Q: The target is a DUF222 domain-containing protein from Actinomycetes: MSETPQTPETPETPVPEDQLADLDVDPALAAAVLEIEQHASEAGWDRPARLFALVDTAQLVAHEPALAKAMGLDASSEAGSLTAVEQDQLDPSQQLERVLETIAWPAQVTGCAAVVERLVLPPEADAELPEDPDEAAAYAREHPARQELRMVAGVTREGSRYCAMRFRSHDDDTKVVGGADLVPALLELLGATLTDDDQ

The starting nanobody, numbered sequentially along its chain, is: DVQLVESGGGLVQPGGSLRLSCAASESIAGINLMAWYRQGPGEQRELVAVITRDGDAYYADSVKGRFTISRDNAKNMVYLLMSNLRPEDTAVYYCNRVFGFPWGQGTQVTVSS

Computed backbone of the complex, before any changes:
């Protein structure tokens, strides 16, 4: 009996060739996003938004040895991978969107990623939201049909995108949903931090 | 953008000590990696010390055992205590978040023999 049964092994069925064109996913970015998602799942829920720089692992080891040591990396670390270096952890008074407007990444930063938790309500509950933002937040927090999700979104300077998300109600590694454009508004904000003239 | 002001540099004899300070215009409590860098004449800026939000510190080999980085998140300050200074430590010293921009003006440290 294998202690690592591939559940779901049927989904490991080869993806049809025409669907591989739709999976134009940067493997390094996807791996980094999924690693961030896994690490965030170990920390649990009710955490502040977190921001990460994505850097070429080999370049980090070569050019920033003290930082690489802090990350547990050395010369044997995986070539061709991206390393996520945590930058910001926002308190509840900070809006991620405003923080992203102030970010200017130096050239050696290949991409960036963010972890954020959001409340979502079914459409019928949106019609009942109080107009006052504080009352709306309290209404959403106490709503019996509320859903909570944690999103991880990453982008690179080359334009690659990847997202992973899970619902608190289905907090299970096998229930993580991945895709290139799951959270387009967040992806756009992240991308803007990489395309601004920072020099 | 977080504005960073470095201070505490000066002229010191070999074997001497200095304490550099870095004042941030905004809270650094949420920033994990803060660092001190230095740049000698005609050289590339190099990282000399980095400190995590939790206070774990890491150093370039050239300064290990002589320099101590610390941070005070409540005061939005980062410090570099430099001991047993050598002429090769002569540089402009900068504070920044790792991968941060823009750079401050820096503070000059000159170790004269």

A: Every structure and binding verdict here comes from computation, not from measurement.

Q: What do the binder mutations R53W, Y58V and R97T do together?

A: They are predicted to be very harmful, leaving no reliable binding pose. Y58 in CDR2 rested against target A66, K69 and A70, and R97 in CDR3 formed a salt bridge with target D88, while R53 had no stable contact. Losing the ring or the charge could matter, but the effects can't be separated.

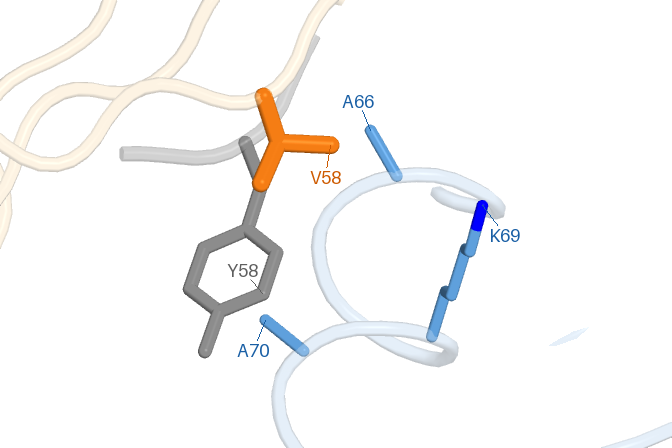
Y58V is shown near target A66, K69 and A70, with the old side chain gray, the new one orange and target residues blue. Here and below, any dashes link polar atoms that lie close in one sampled model; the text goes by what most predictions agree on, which may be fewer bonds.

Q: What about I31P, V98M and F99V?

A: This variant is far less likely to bind, by the model, and finds no convincing pose. I31 in CDR1 grazed target D88, V98 lay against target L67, and F99 sat among target A53, V55, L67, V85, Q108 and V109. Valine may be too small for that mostly nonpolar pocket, though proline could also distort CDR1.

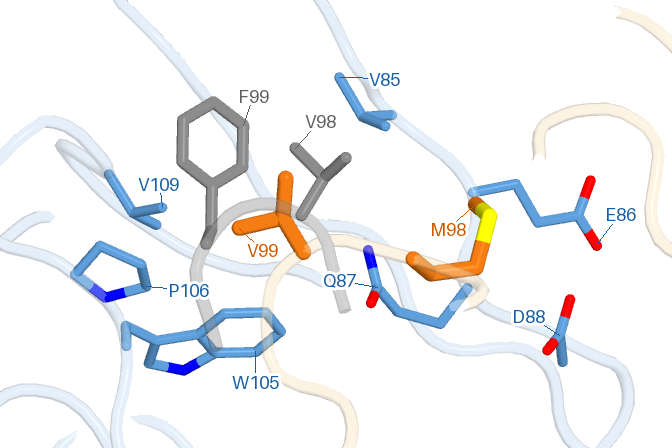
F99V and V98M are shown with target V85, E86, Q87, D88, W105, P106 and V109.

Q: And V50S with F99Y?

A: The pair is predicted to be strongly deleterious, with no dependable pose. V50 in CDR2 only brushed target A66, and tyrosine keeps the ring at position 99. Both mutations add polarity, but this variant can't show which is responsible.

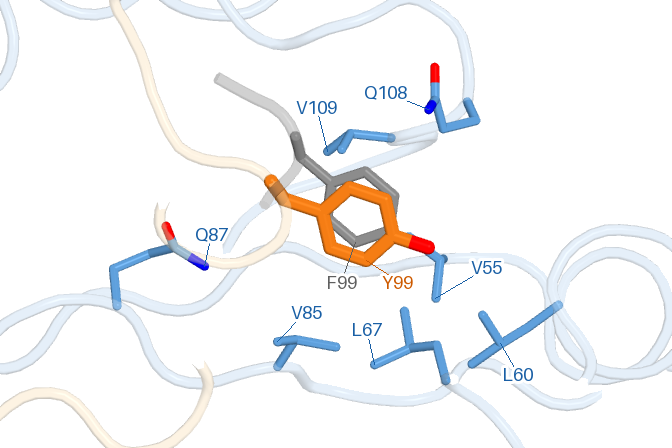
F99Y is shown with target V55, L60, L67, V85, Q87, Q108 and V109.

Q: How does F99K fare alone?

A: It is predicted to be very harmful, and the complex becomes uncertain. Lysine replaces a flat ring with a flexible, charged chain, presumably a poor match for the target's valines and leucine.

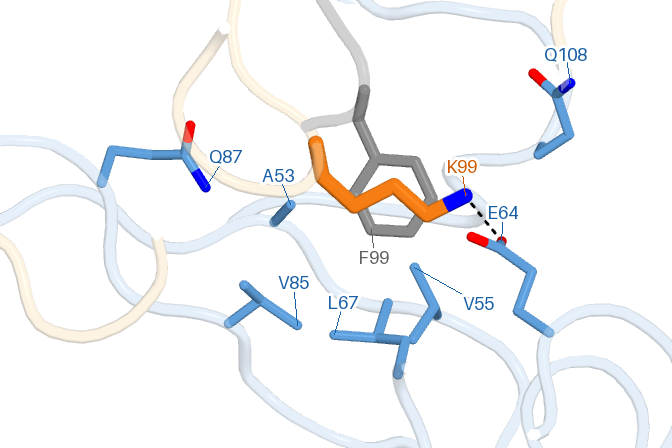
F99K is shown with target A53, V55, E64, L67, V85, Q87 and Q108.

Q: What happens with F99Y and F101S?

A: They are predicted to be beneficial, and this variant becomes the template. Y99 keeps the phenylalanine's contacts and adds target P106, while S101 only skims target A104, where F101 had packed. Neither mutation can take sole credit. Tyrosine evidently can fit, which casts suspicion on V50S earlier, unless Y99 needs S101 beside it.

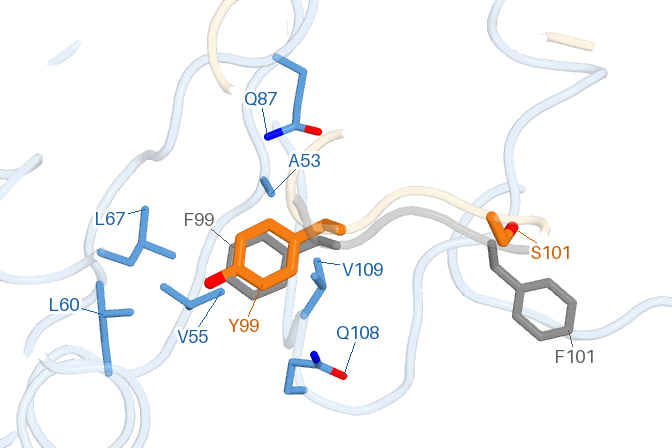
F99Y and F101S are shown with target A53, V55, L60, L67, Q87, Q108 and V109.

Q: What does Y99K do to that template?

A: Binding becomes much less likely, by the model, and no credible pose remains. Lysine has now displaced each aromatic residue with the same result, suggesting that the pocket around target V55, V85 and V109 disfavors a buried charge.

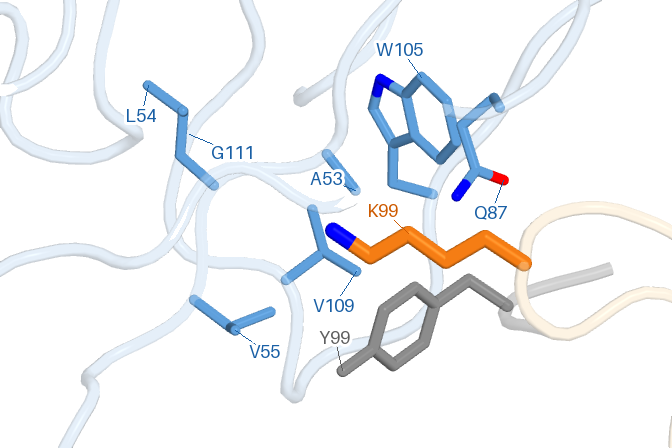
Y99K, laid onto the earlier design's pose, is shown with target A53, L54, V55, Q87, W105, V109 and G111.

Q: How about I31L, R53T and Y99R?

A: The combination is predicted to be highly deleterious, without a trustworthy pose. I31 lightly touched target Q87 and D88, and R53 target Q89. Arginine at 99 probably shares lysine's problem, although it isn't tested alone.

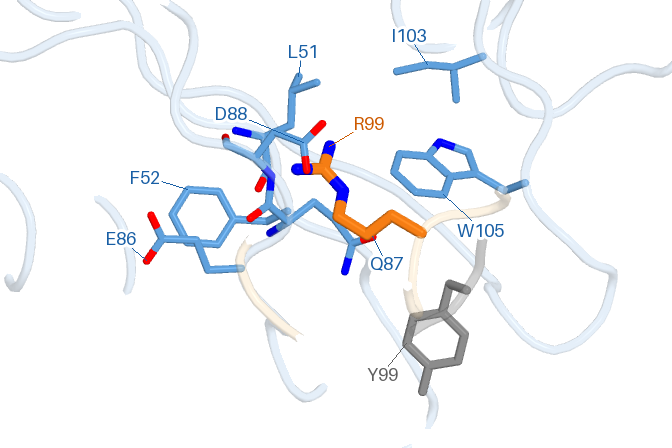
Y99R, laid onto the earlier design's pose, is shown with target L51, F52, E86, Q87, D88, I103 and W105.

Q: And I31V with V98L?

A: These are predicted to be harmful, though less drastically. V31 still grazes target Q87 and D88, and L98 still meets target L67, but Y99 loses its own contact with L67. The larger leucine may crowd its neighbor.

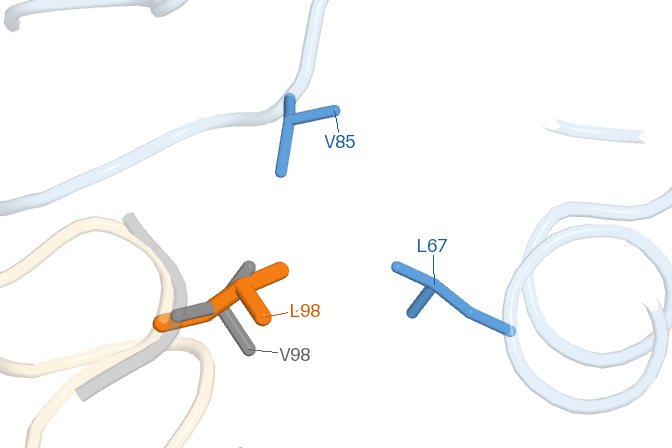
V98L is shown with target L67 and V85.

Q: What comes of N32D and Y99L?

A: The variant is far less likely to bind, by the model. N32 in CDR1 hydrogen-bonded to the backbone of target E86 and paired backbone to backbone with target Q87; D32 holds neither, perhaps repelled by that acidic strand. L99 retains only target V85, Q108 and V109. A new hydrogen bond from R97 to the target's Q87 backbone apparently can't compensate.

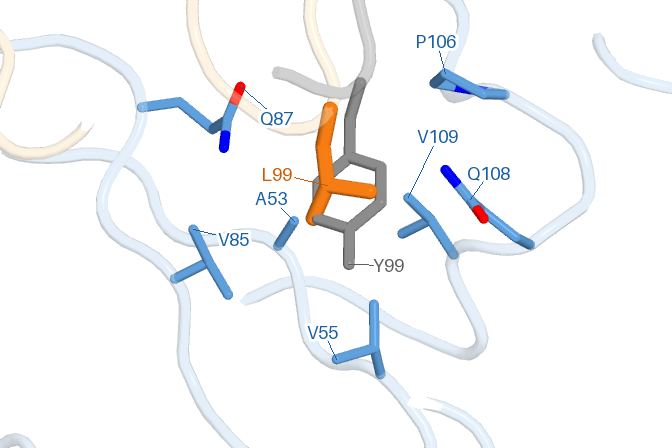
Y99L is shown with target A53, V55, V85, Q87, P106, Q108 and V109.

Q: What about I31V with L33I?

A: They are predicted to be neutral, so the template stays. I33 trades light contacts with target L67, M71, V85 and E86 for firmer packing on L67, and framework L47 gains target E64 and L67, without a net benefit. V31 still brushes target D88 and seems tolerated, pointing to V98L as the earlier liability.

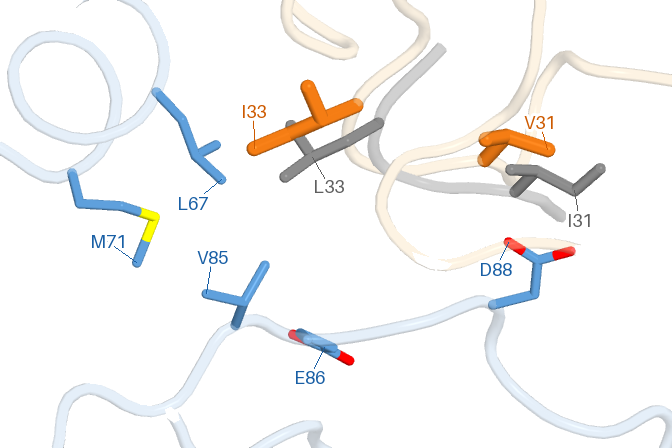
L33I and I31V are shown with target L67, M71, V85, E86 and D88.

Q: What is the effect of G30N?

A: It is predicted to be helpful and joins the template. This CDR1 position keeps its backbone hydrogen bond with target Q89, and the new side chain also packs against Q89. That extra contact, which glycine can't supply, plausibly explains the gain.

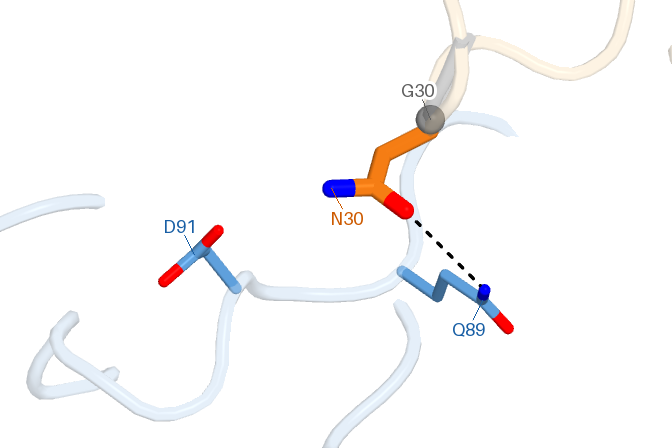
G30N is shown with target Q89 and D91.

Q: How do L33G and Y99H fare?

A: The prediction is that they are very harmful, with no settled pose. Glycine removes the side chain that brushed target L67, M71, V85 and E86, and histidine offers the pocket a smaller, more polar ring. Either could be responsible.

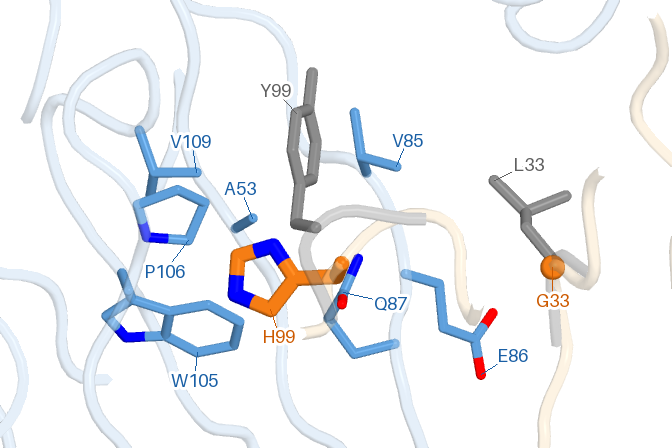
Y99H and L33G, laid onto the earlier design's pose, are shown with target A53, V85, E86, Q87, W105, P106 and V109.

Q: And L33Y, R53G and Y99N?

A: By the model, binding is much less likely, and no pose is well supported. In this template R53 forms a salt bridge with target E86 and leans on target Q89, which glycine can't do. Asparagine probably underfills the pocket, and the bulk at 33 may add trouble.

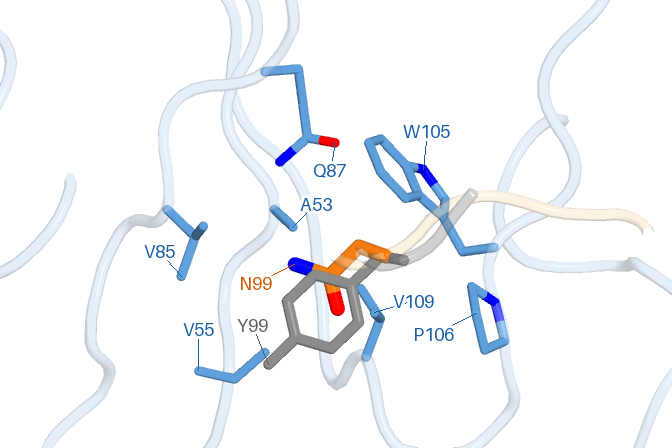
Y99N is shown with target A53, V55, V85, Q87, W105, P106 and V109.

Q: What does I31A do?

A: It is predicted to be harmless, but isn't kept. Alanine still grazes target D88, though no longer Q87. N32 loses its backbone pairing with target Q87, while Y58 gains packing on target A66. The side chain at 31 seems to contribute little.

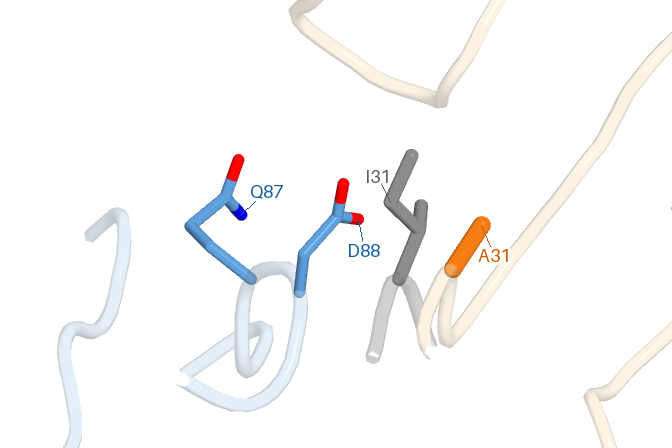
I31A is shown with target Q87 and D88.

Q: What about T52L?

A: This mutation is predicted to be neutral, and the template is unchanged. T52 in CDR2 had no lasting contact; leucine just reaches target A70, and L33 now packs against target M71. These additions appear too minor to matter.

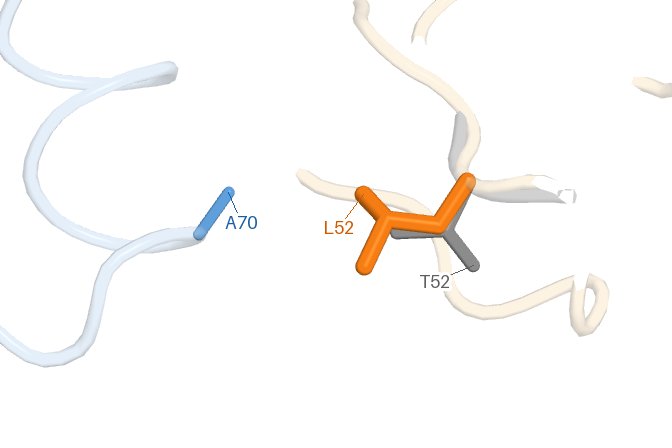
T52L is shown with target A70.

Q: And T52L together with Y58G and G100R?

A: The three are predicted to be beneficial and are carried forward. G100 in CDR3 had no stable contact, whereas R100 hydrogen-bonds to target Q87, forms a salt bridge with target D88 and lies against target I103 and W105. Arginine suits that spot, offering both a charged tip and a long stem.

G58 gives up the tyrosine's packing on target K69 and A70, only skimming A66 and A70, and L52 again grazes A70. L47 gains target A66 and L67, and V50 gains L67, which V98 loses. R100 is the likeliest contributor, but no variant isolates it.

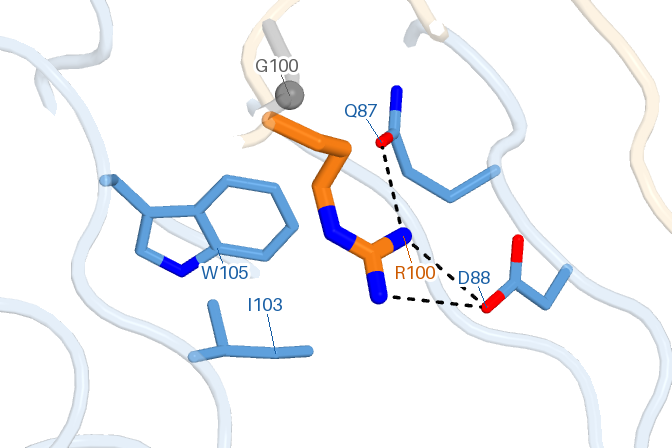
G100R is shown with target Q87, D88, I103 and W105.

Q: Which design is best overall?

A: The one carrying G30N, T52L, Y58G, F99Y, G100R and F101S. It has a confidently modelled interface and is predicted to be far more likely to bind than the start. Its sequence is: DVQLVESGGGLVQPGGSLRLSCAASESIANINLMAWYRQGPGEQRELVAVILRDGDAGYADSVKGRFTISRDNAKNMVYLLMSNLRPEDTAVYYCNRVYRSPWGQGTQVTVSS

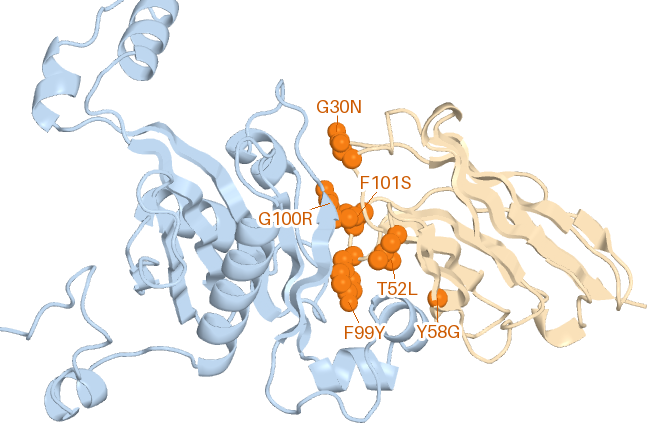
The final complex is shown with the target pale blue, the binder pale orange and side chains that differ from the start as orange spheres.

Q: What does this target want from a binder?

A: The predictions favor a large aromatic residue at binder position 99. Tyrosine there fills the pocket lined by target A53, V55, L67, V85, W105, P106, Q108 and V109, and in the final design hydrogen-bonds to target E64.

Along target E86 to Q89, they favor hydrogen bonds and positive charge: N30 and N32 engage the backbone, R53 pairs with target E86, and R100 with target D88. Nonpolar L47 and V50 cover target L67, L33 meets target V85, and framework D61 pairs with target K69. Position 31 tolerates smaller side chains, and the ring at 58 is dispensable in the final design.

The clearest thing to avoid is lysine at 99, and every variant lacking phenylalanine or tyrosine there is predicted to fare much worse. Aspartate at 32, serine at 50 and leucine at 98 also look unfavorable, though each appears only alongside another mutation.